# Shaping a minibinder against a bacterial acyl-CoA thioesterase

The target is an acyl-CoA thioesterase from Acetobacteraceae, an enzyme of the kind that hydrolyzes acyl-CoA thioesters. The site combines an exposed backbone edge, a neighboring helix and a positively charged N-terminal loop.

Target sequence: MSGTSSPTHPHRREKPTAPTGDVFLRTLCLASDLNSVGTMFGGWIMAQLDIAATLAGNARAKGRVMTAGVNDLRLVRPLLPGHEIQIYCHPVHVGRTSMQFQTELWARQPGDEALEYCAHAVFVMVAIDHDGKPRAVPAG

Starting 87-residue binder: MLDVDDLSPEEVKEIQERLKKEAREKLGLDDDTELNAALINNDDGIMAEVFSPDGRTVRFDINAYFDDDDELQYEAVLFSVDDDDDD

Predicted starting complex, target first:
Amino acid sequence: MSGTSSPTHPHRREKPTAPTGDVFLRTLCLASDLNSVGTMFGGWIMAQLDIAATLAGNARAKGRVMTAGVNDLRLVRPLLPGHEIQIYCHPVHVGRTSMQFQTELWARQPGDEALEYCAHAVFVMVAIDHDGKPRAVPAG
Amino acid sequence: MLDVDDLSPEEVKEIQERLKKEAREKLGLDDDTELNAALINNDDGIMAEVFSPDGRTVRFDINAYFDDDDELQYEAVLFSVDDDDDD
């Protein structure tokens, strides 16, 4: 089949050139977290994004939150052991009890100054009370 | 060569939901088991990982392209099933 030298597609995501939002998690990628092909497990990456989204949700909801869903999870660049990762979050929707956060994982190798965009997802977080029941998100 | 950012959110959702269904079948899980999936850029294209709450991961190679009508065509080929072994 010739030439799926694709034209510019109208639905292509623009890659970010700089992080958006505040940083909610900084950590290292460790060798114990590698998948069978020698890169970080996607499950591990999703777990780190979840921690960051939880912290962002805690701040926005002024209290406890729970993760209700994860959408649009994409790993754009591989992560390797020794990478410093930074996860940025910003709200893209705030409803009555729920919030949606764009989460972005940026990484760099030791000694590098520049961060590279590596992953993103949209996390759906629900504000909850002490009993674990949904509660209203405070007005921003 | 396609990368994961060439796909719309709707295309990603469609692929992920299909792969979750295939992963439930492979792992012997109930149809209502909550799974999460990631699409991942690889050197030669796109890979997918589907994560089970019991720690197992199903991996697929995704052979994808846009056809002459600019519609996504893809084939998902099972690559591996790994257990998140604590040993």
């Amino acid at each position: 089949m010739s030439g799926t030298s694709s034209p510019t597609h109208p639905h292509r995501r623009e890659k970010p050139t700089a992080p958006t939002g505040d940083v909610f998690l900084r950590t290292l990628c460790l060798a114990s977290d590698l998948n069978s092909v020698g890169t970080m497990f996607g499950g591990w990456i999703m777990a780190q994004l979840d921690i960051a989204a939880t912290l962002a949700g805690n701040a926005r909801a002024k209290g406890r939150v729970m993760t209700a869903g994860v959408n649009d999870l994409r790993l754009v660049r591989p992560l390797l052991p020794g990478h410093e990762i930074q996860i940025y979050c910003h709200p893209v929707h705030v409803g009555r009890t729920s919030m949606q956060f764009q989460t972005e994982l940026w990484a760099r190798q030791p000694g590098d100054e520049a961060l590279e965009y590596c992953a993103h997802a949209v996390f759906v977080m629900v504000a909850i009370d002490h009993d674990g029941k949904p509660r209203a998100v405070p007005a921003g | 060569m396609l990368d994961v950012d060439d796909l719309s959110p709707e295309e990603v959702k469609e692929i992920q939901e299909r792969l979750k269904k295939e992963a439930r079948e492979k792992l012997g899980l109930d149809d209502d088991t909550e799974l999460n999936a990631a699409l991942i850029n690889n050197d030669d294209g796109i890979m997918a990982e589907v994560f089970s709450p019991d720690g197992r991961t199903v991996r697929f190679d995704i052979n994808a392209y846009f056809d002459d009508d600019d519609e996504l065509q893809y084939e998902a080929v099972l690559f591996s099933v790994d257990d998140d072994d604590d040993d």

All structures and outcomes here are computed, so however plausible, they are predictions rather than measurements.

In the starting model, the binder's first strand pairs with target Leu73 and Leu75 through backbone hydrogen bonds. Its second strand lies against the target helix at Gly42, Gly43 and Met46, while its acidic N-terminal loop meets target Arg12, Arg13 and Lys15. Each trial is made on, and compared with, the best design so far.

## The binder's sheet and N-terminal loop

Trial 1, E71K, leaves predicted binding about the same. Neither glutamate nor lysine at this position in the binder's fourth strand holds a contact with the target, which probably explains why reversing the charge matters so little. The swap is not kept.

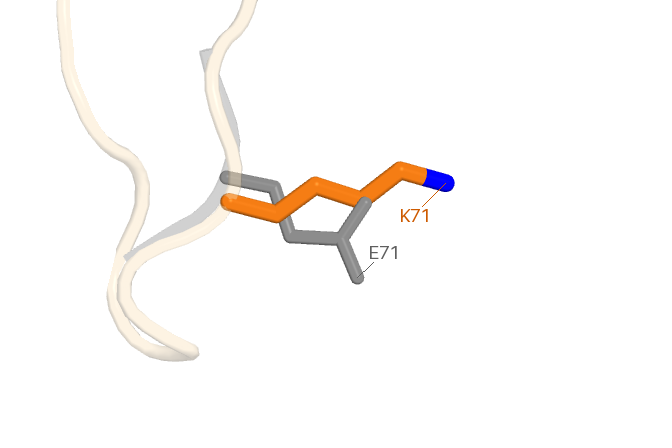
E71K, with no target residue near enough to draw; close-ups show the old side chain in gray, the new one in orange and target residues in blue. In every panel, a dashed line is a polar contact in that particular model; a bond that most other predictions lack is treated as absent in the text.

Trial 2 combines A38L and F51Y, and the predicted effect is neutral. In the binder's first strand, Leu38 extends alanine's contact with target Leu73 to Arg74 and Leu75. In the second, Tyr51 keeps target Gly42 and Met46 but loses Gly43. The binder's N-terminal loop also gives up some contacts, including the salt bridge from Asp6 to target Arg12. Gains and losses may cancel, and neither swap is kept.

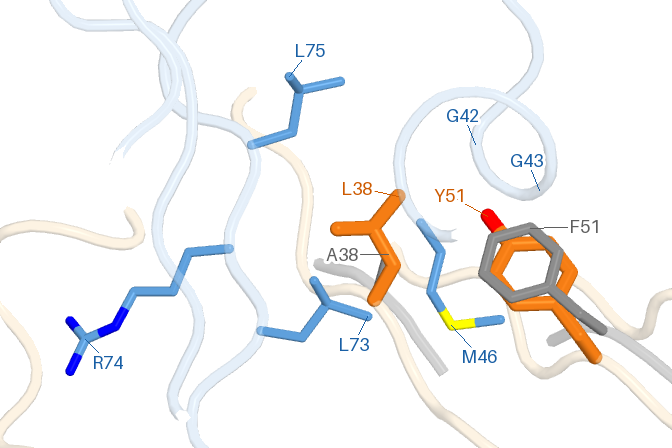
A38L and F51Y with target Gly42, Gly43, Met46, Leu73, Arg74 and Leu75.

Trial 3, D6S with P9L, ranks far worse, and both swaps are dropped. Binder Asp6 had the salt bridge to target Arg12, while Pro9, in the first helix, only grazed target Asp72 and Arg74. The variant has no reliable predicted placement. Serine removes a charge and leucine removes proline's backbone restraint, but their effects cannot be separated.

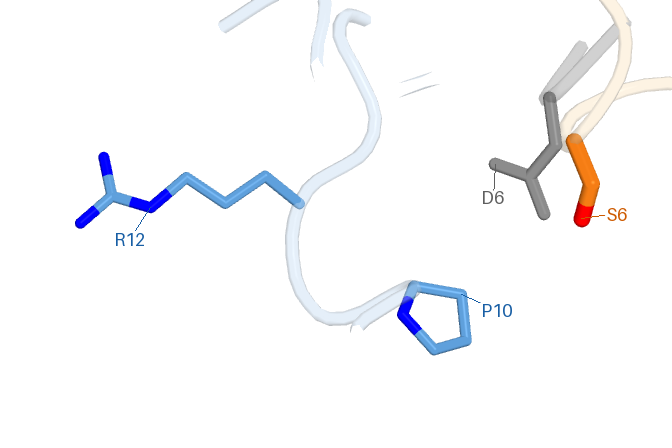
D6S beside target Pro10 and Arg12.

In trial 4, N36F is predicted to boost binding, and it joins the best design so far. Both side chains at this first-strand position rest against target Met46, but an aromatic ring is a likelier match for greasy methionine than a polar amide. The gain comes even though binder Asp6 loses its salt bridge and Ser8 leaves target His11, so those contacts look dispensable.

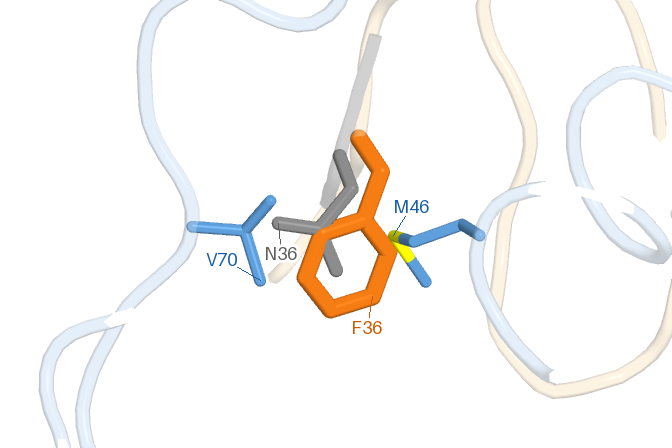
N36F beside target Met46 and Val70.

Trial 5, D5E, comes out ahead in the prediction and is carried forward too. Binder Glu5 preserves aspartate's backbone hydrogen bond and salt bridge with target Arg13, as well as its contact with Lys15. It also lies against target Arg13, Val76 and His120, hydrogen bonding to the histidine. The charge is unchanged, so the benefit probably comes from the reach of one extra methylene.

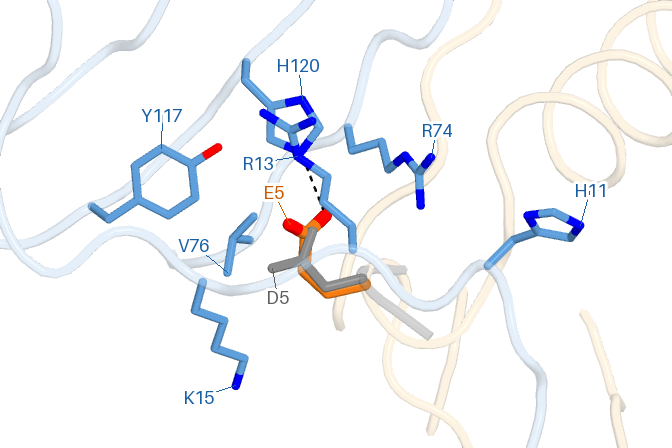
D5E among target His11, Arg13, Lys15, Arg74, Val76, Tyr117 and His120.

## The strands and their surroundings

Trial 6, R59I, is predicted to diminish binding and is discarded. Arg59, in the binder's third strand, touched target Phe41 at the start but has no lasting contact in the best design so far. Isoleucine merely brushes target Ser36. New contacts appear elsewhere, including binder Phe51 with target Phe41, so the contacts do not explain the decline.

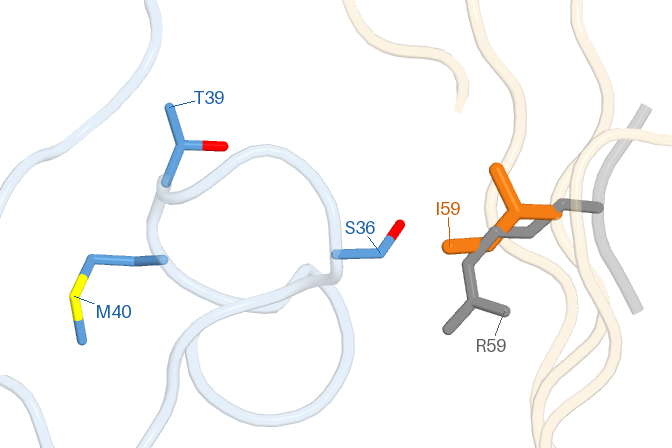
R59I near target Ser36, Thr39 and Met40.

For trial 7, E22L with A38M, the predicted effect is negative, and neither swap stays. Position 22, in the binder's first helix, makes no stable target contact with either residue. Met38 reaches past target Leu73 to Gly42, Ile45 and Leu75, while binder Glu5 stops packing against target His120.

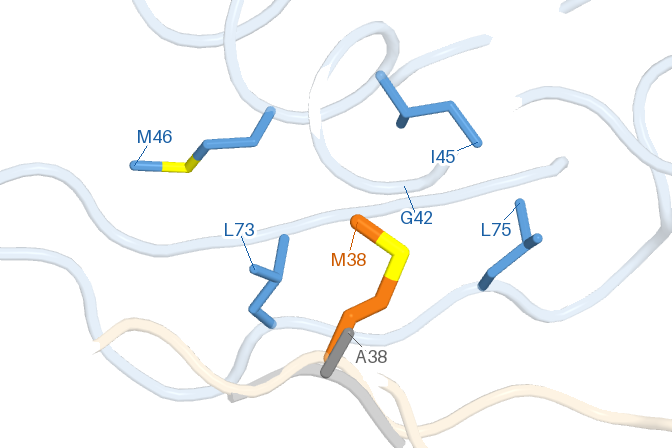
A38M with target Gly42, Ile45, Met46, Leu73 and Leu75.

Trial 8 tests A38M alone, which also ranks worse and is dropped. Methionine again adds target Gly42 and Leu75 to alanine's contact with Leu73, so this swap could account for the previous result. More contact need not mean a better fit: a long, flexible side chain may be awkward to accommodate beside the paired backbones.

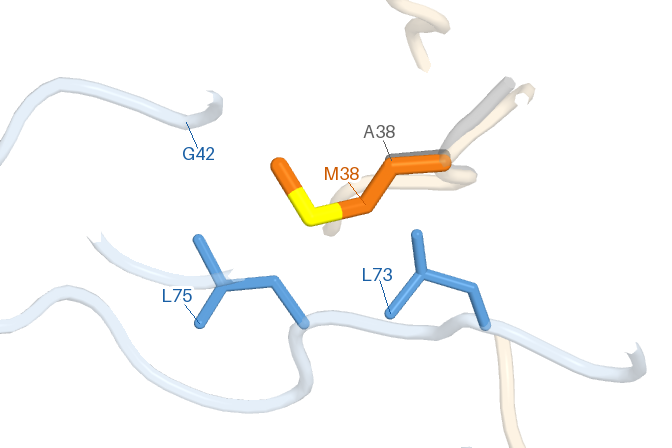
A38M with target Gly42, Leu73 and Leu75.

Trial 9, F79Y, makes little difference to predicted binding and is not kept. Neither ring, on the binder's fourth strand, engages the target consistently, so the added hydroxyl has no obvious partner there. Binder Glu11 and Phe66 pick up contacts with target His11, without a net benefit.

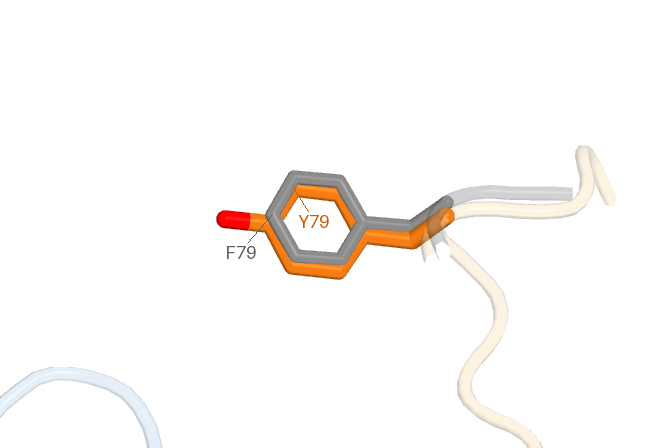
F79Y, with no target residue close enough to show.

## The loops and the backbone pairing

Trial 10, V4D, comes out far behind in the prediction and is rejected. Binder Val4 packs against target Arg74 and Val76, and its backbone hydrogen bonds to Arg74. With aspartate, the model finds no dependable binding arrangement. An acid might seem a natural partner for arginine, but this spot apparently needs nonpolar packing against valine and the arginine's hydrocarbon stem.

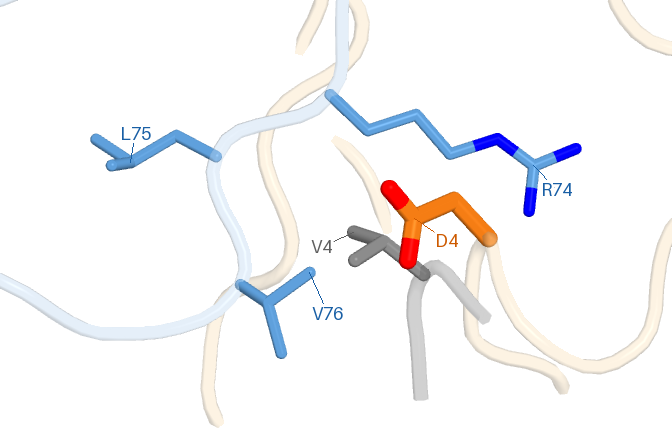
V4D beside target Arg74, Leu75 and Val76.

In trial 11, D30P ranks about the same and is left out. This binder loop position has no persistent target contact before or after, and it seems to tolerate both the lost charge and a stiffer backbone.

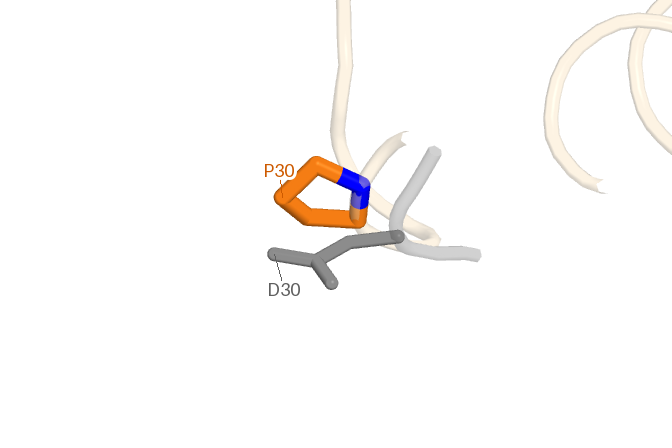
D30P, with no target residue within drawing range.

Trial 12 pairs E5Y with A37P, and the predicted effect is strongly negative. Binder Tyr5 adds contacts with target Pro16 and Tyr117 but loses the Arg13 salt bridge and His120 hydrogen bond, and the binder shifts on the target. Position 37 barely reaches target Leu73 as either residue, though proline lacks a backbone NH and could distort the first strand. Either swap may be responsible, and both are dropped.

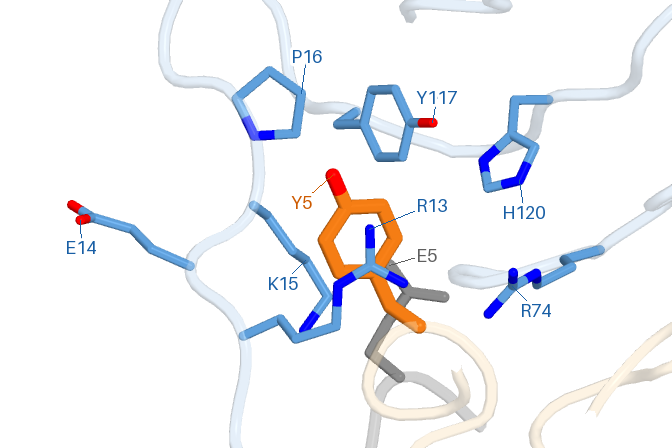
E5Y among target Arg13, Glu14, Lys15, Pro16, Arg74, Tyr117 and His120.

Trial 13, E5F alone, ranks worse, so Glu5 stays. The ring spreads across target Arg13 through Pro16, plus Val76, Tyr117 and His120. It gives up glutamate's bonds to Arg13 and His120, and its backbone bonds to target Arg74 instead. Neighboring binder Val4 loses its packing on Arg74, suggesting that a bulky ring unsettles the loop.

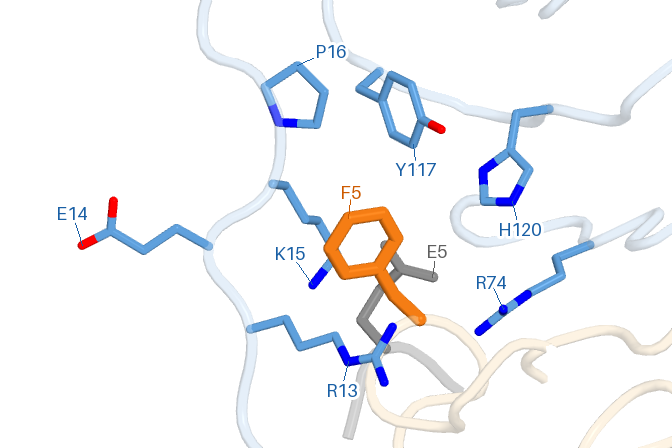
E5F among target Arg13, Glu14, Lys15, Pro16, Arg74, Tyr117 and His120.

Trial 14, N41D, is predicted to diminish binding sharply and is not adopted. Binder Asp41 retains the backbone pairing with target Leu75 and the packing on Val76, but loses the hydrogen bond to Val76's backbone. Asparagine's amide can donate to a backbone carbonyl, whereas a carboxylate cannot, which likely explains the large cost of so similar a shape. Binder Glu5 also loses touch with target Lys15.

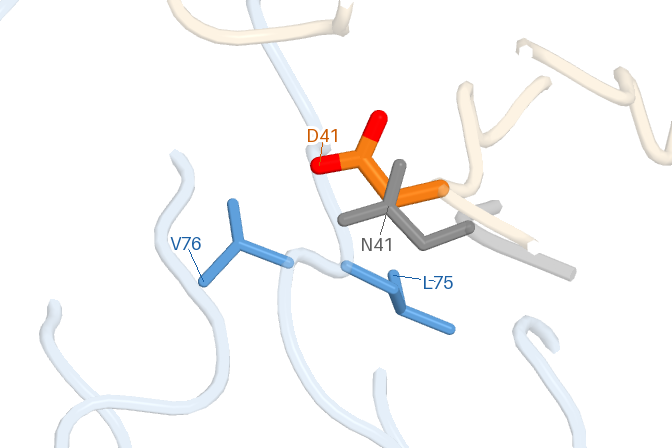
N41D against target Leu75 and Val76.

## The N-terminal loop and the helix-facing surface

Trial 15, E5L with P53R, comes out ahead in the prediction, and both swaps enter the best design so far. Binder Leu5 abandons target Arg13 and His120 and settles against Lys15, Val76 and Tyr117. Compact hydrophobic packing can plausibly replace exposed polar bonds without the bulk of a ring. Position 53, in a binder loop, has no steady target contact either way. That makes leucine the more obvious candidate, but the pair shares the credit.

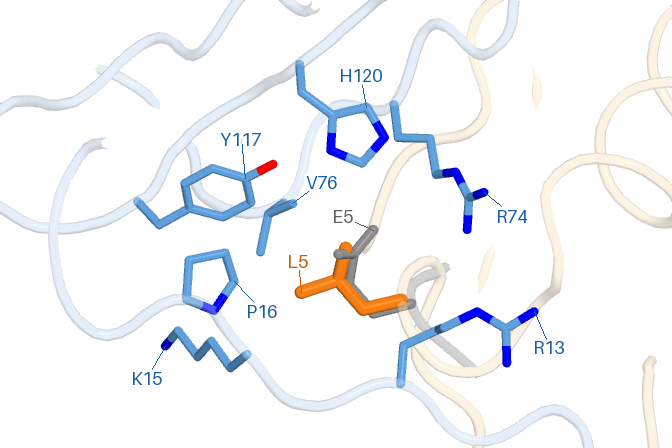
E5L among target Arg13, Lys15, Pro16, Arg74, Val76, Tyr117 and His120.

Trial 16, P9D with F51G, has a negative predicted effect and is discarded. Binder Asp9 turns proline's glancing contact into salt bridges with target Arg13 and Arg74, but sits near the like-charged Asp72. Gly51 loses the ring's packing on target Gly42, Gly43 and Met46. Glycines leave a helix surface open for a flat ring, so that loss may matter, as may the charge repulsion.

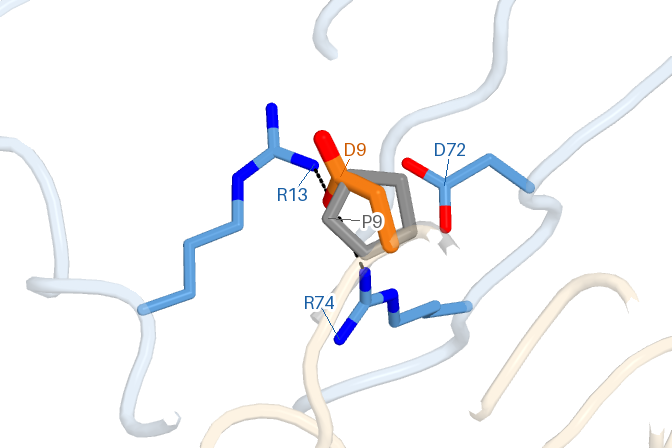
P9D near target Arg13, Asp72 and Arg74.

In trial 17, L5E with F51W ranks worse, and neither is kept. Binder Glu5 regains its bonds to target Arg13 and His120 and adds a salt bridge to Arg74, but loses leucine's contact with Tyr117. Trp51 keeps phenylalanine's helix contacts and reaches target Leu73. Meanwhile, binder Phe36 loses a contact it has been making with target Val70.

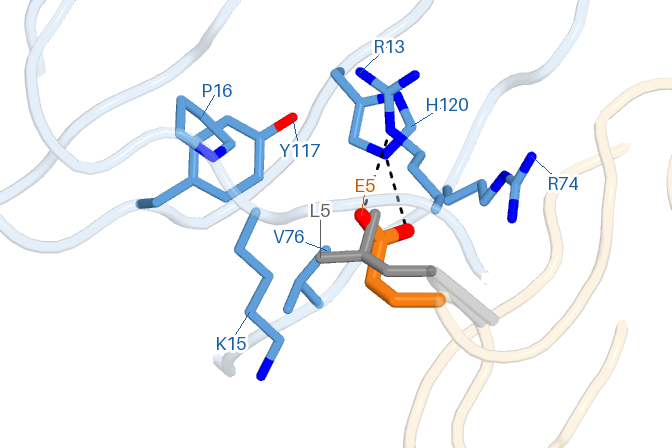
L5E among target Arg13, Lys15, Pro16, Arg74, Val76, Tyr117 and His120.

Trial 18, A38M with F51W, leaves predicted binding essentially unchanged and is not carried forward. Binder Met38 extends from target Leu73 to Gly42, Ile45, Arg74 and Leu75. Trp51 again adds Leu73, and binder Phe36 again loses target Val70. Since tryptophan is tolerated here, the previous decline may owe more to losing Leu5, though the accompanying A38M leaves that uncertain.

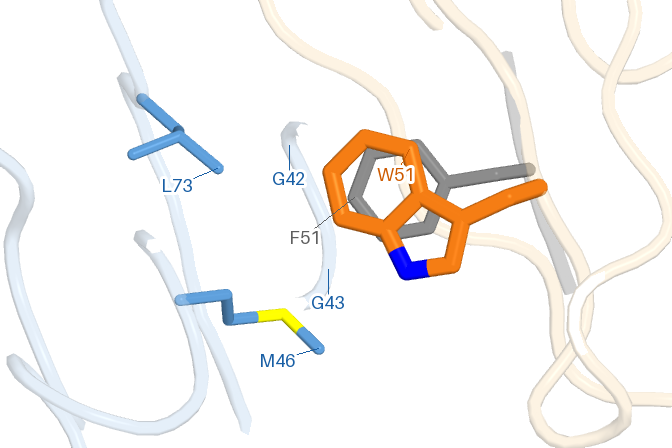
F51W against target Gly42, Gly43, Met46 and Leu73.

## What this target wants from a binder

The best design overall comes from trial 15 and carries D5L, N36F and P53R relative to the start. It ranks far better than the starting binder, with a confidently predicted interface.

Final sequence: MLDVLDLSPEEVKEIQERLKKEAREKLGLDDDTELFAALINNDDGIMAEVFSRDGRTVRFDINAYFDDDDELQYEAVLFSVDDDDDD

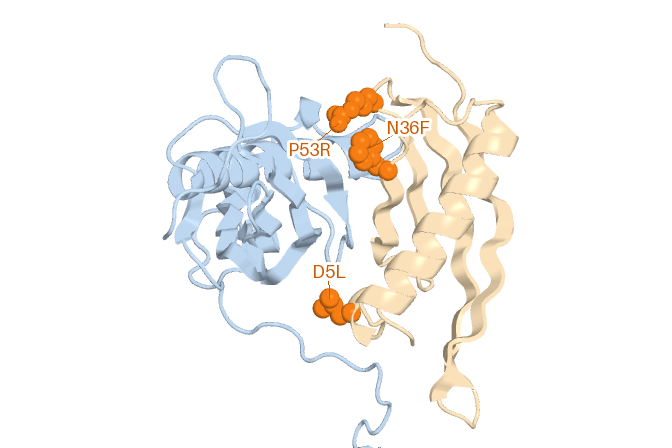
The final complex, with the target in pale blue, the binder in pale orange and side chains that differ from the start as orange spheres.

The predictions favor preserving the backbone pairing of binder Leu39 and Asn41 with target Leu73 and Leu75, with an amide at binder position 41 to bond to the backbone of target Val76. Small alanine suffices at binder position 38, where larger residues add contacts without improving the rank.

Against the target helix, they favor aromatic side chains: binder Phe36 on Met46 and nearby Val70, and binder Phe51 over Gly42, Gly43 and Met46. Tyrosine and tryptophan at 51 show no advantage in the combinations tried.

In the binder's N-terminal loop, they favor nonpolar Val4 against target Arg74 and Val76, and a medium-length side chain at position 5 that reaches Val76. Glutamate serves there, and leucine, tested alongside Arg53, ranks better.

The modelled results argue against aspartate at binder positions 4 and 41, aromatic rings at 5 and isoleucine at 59. Changes to Asp6, Pro9 and Ala37, and stripping the ring from 51, also call for caution, though these were tried only in pairs. Despite the site's many positive charges, the predictions favor well-fitted packing and intact hydrogen bonds to the target backbone over additional acidic residues.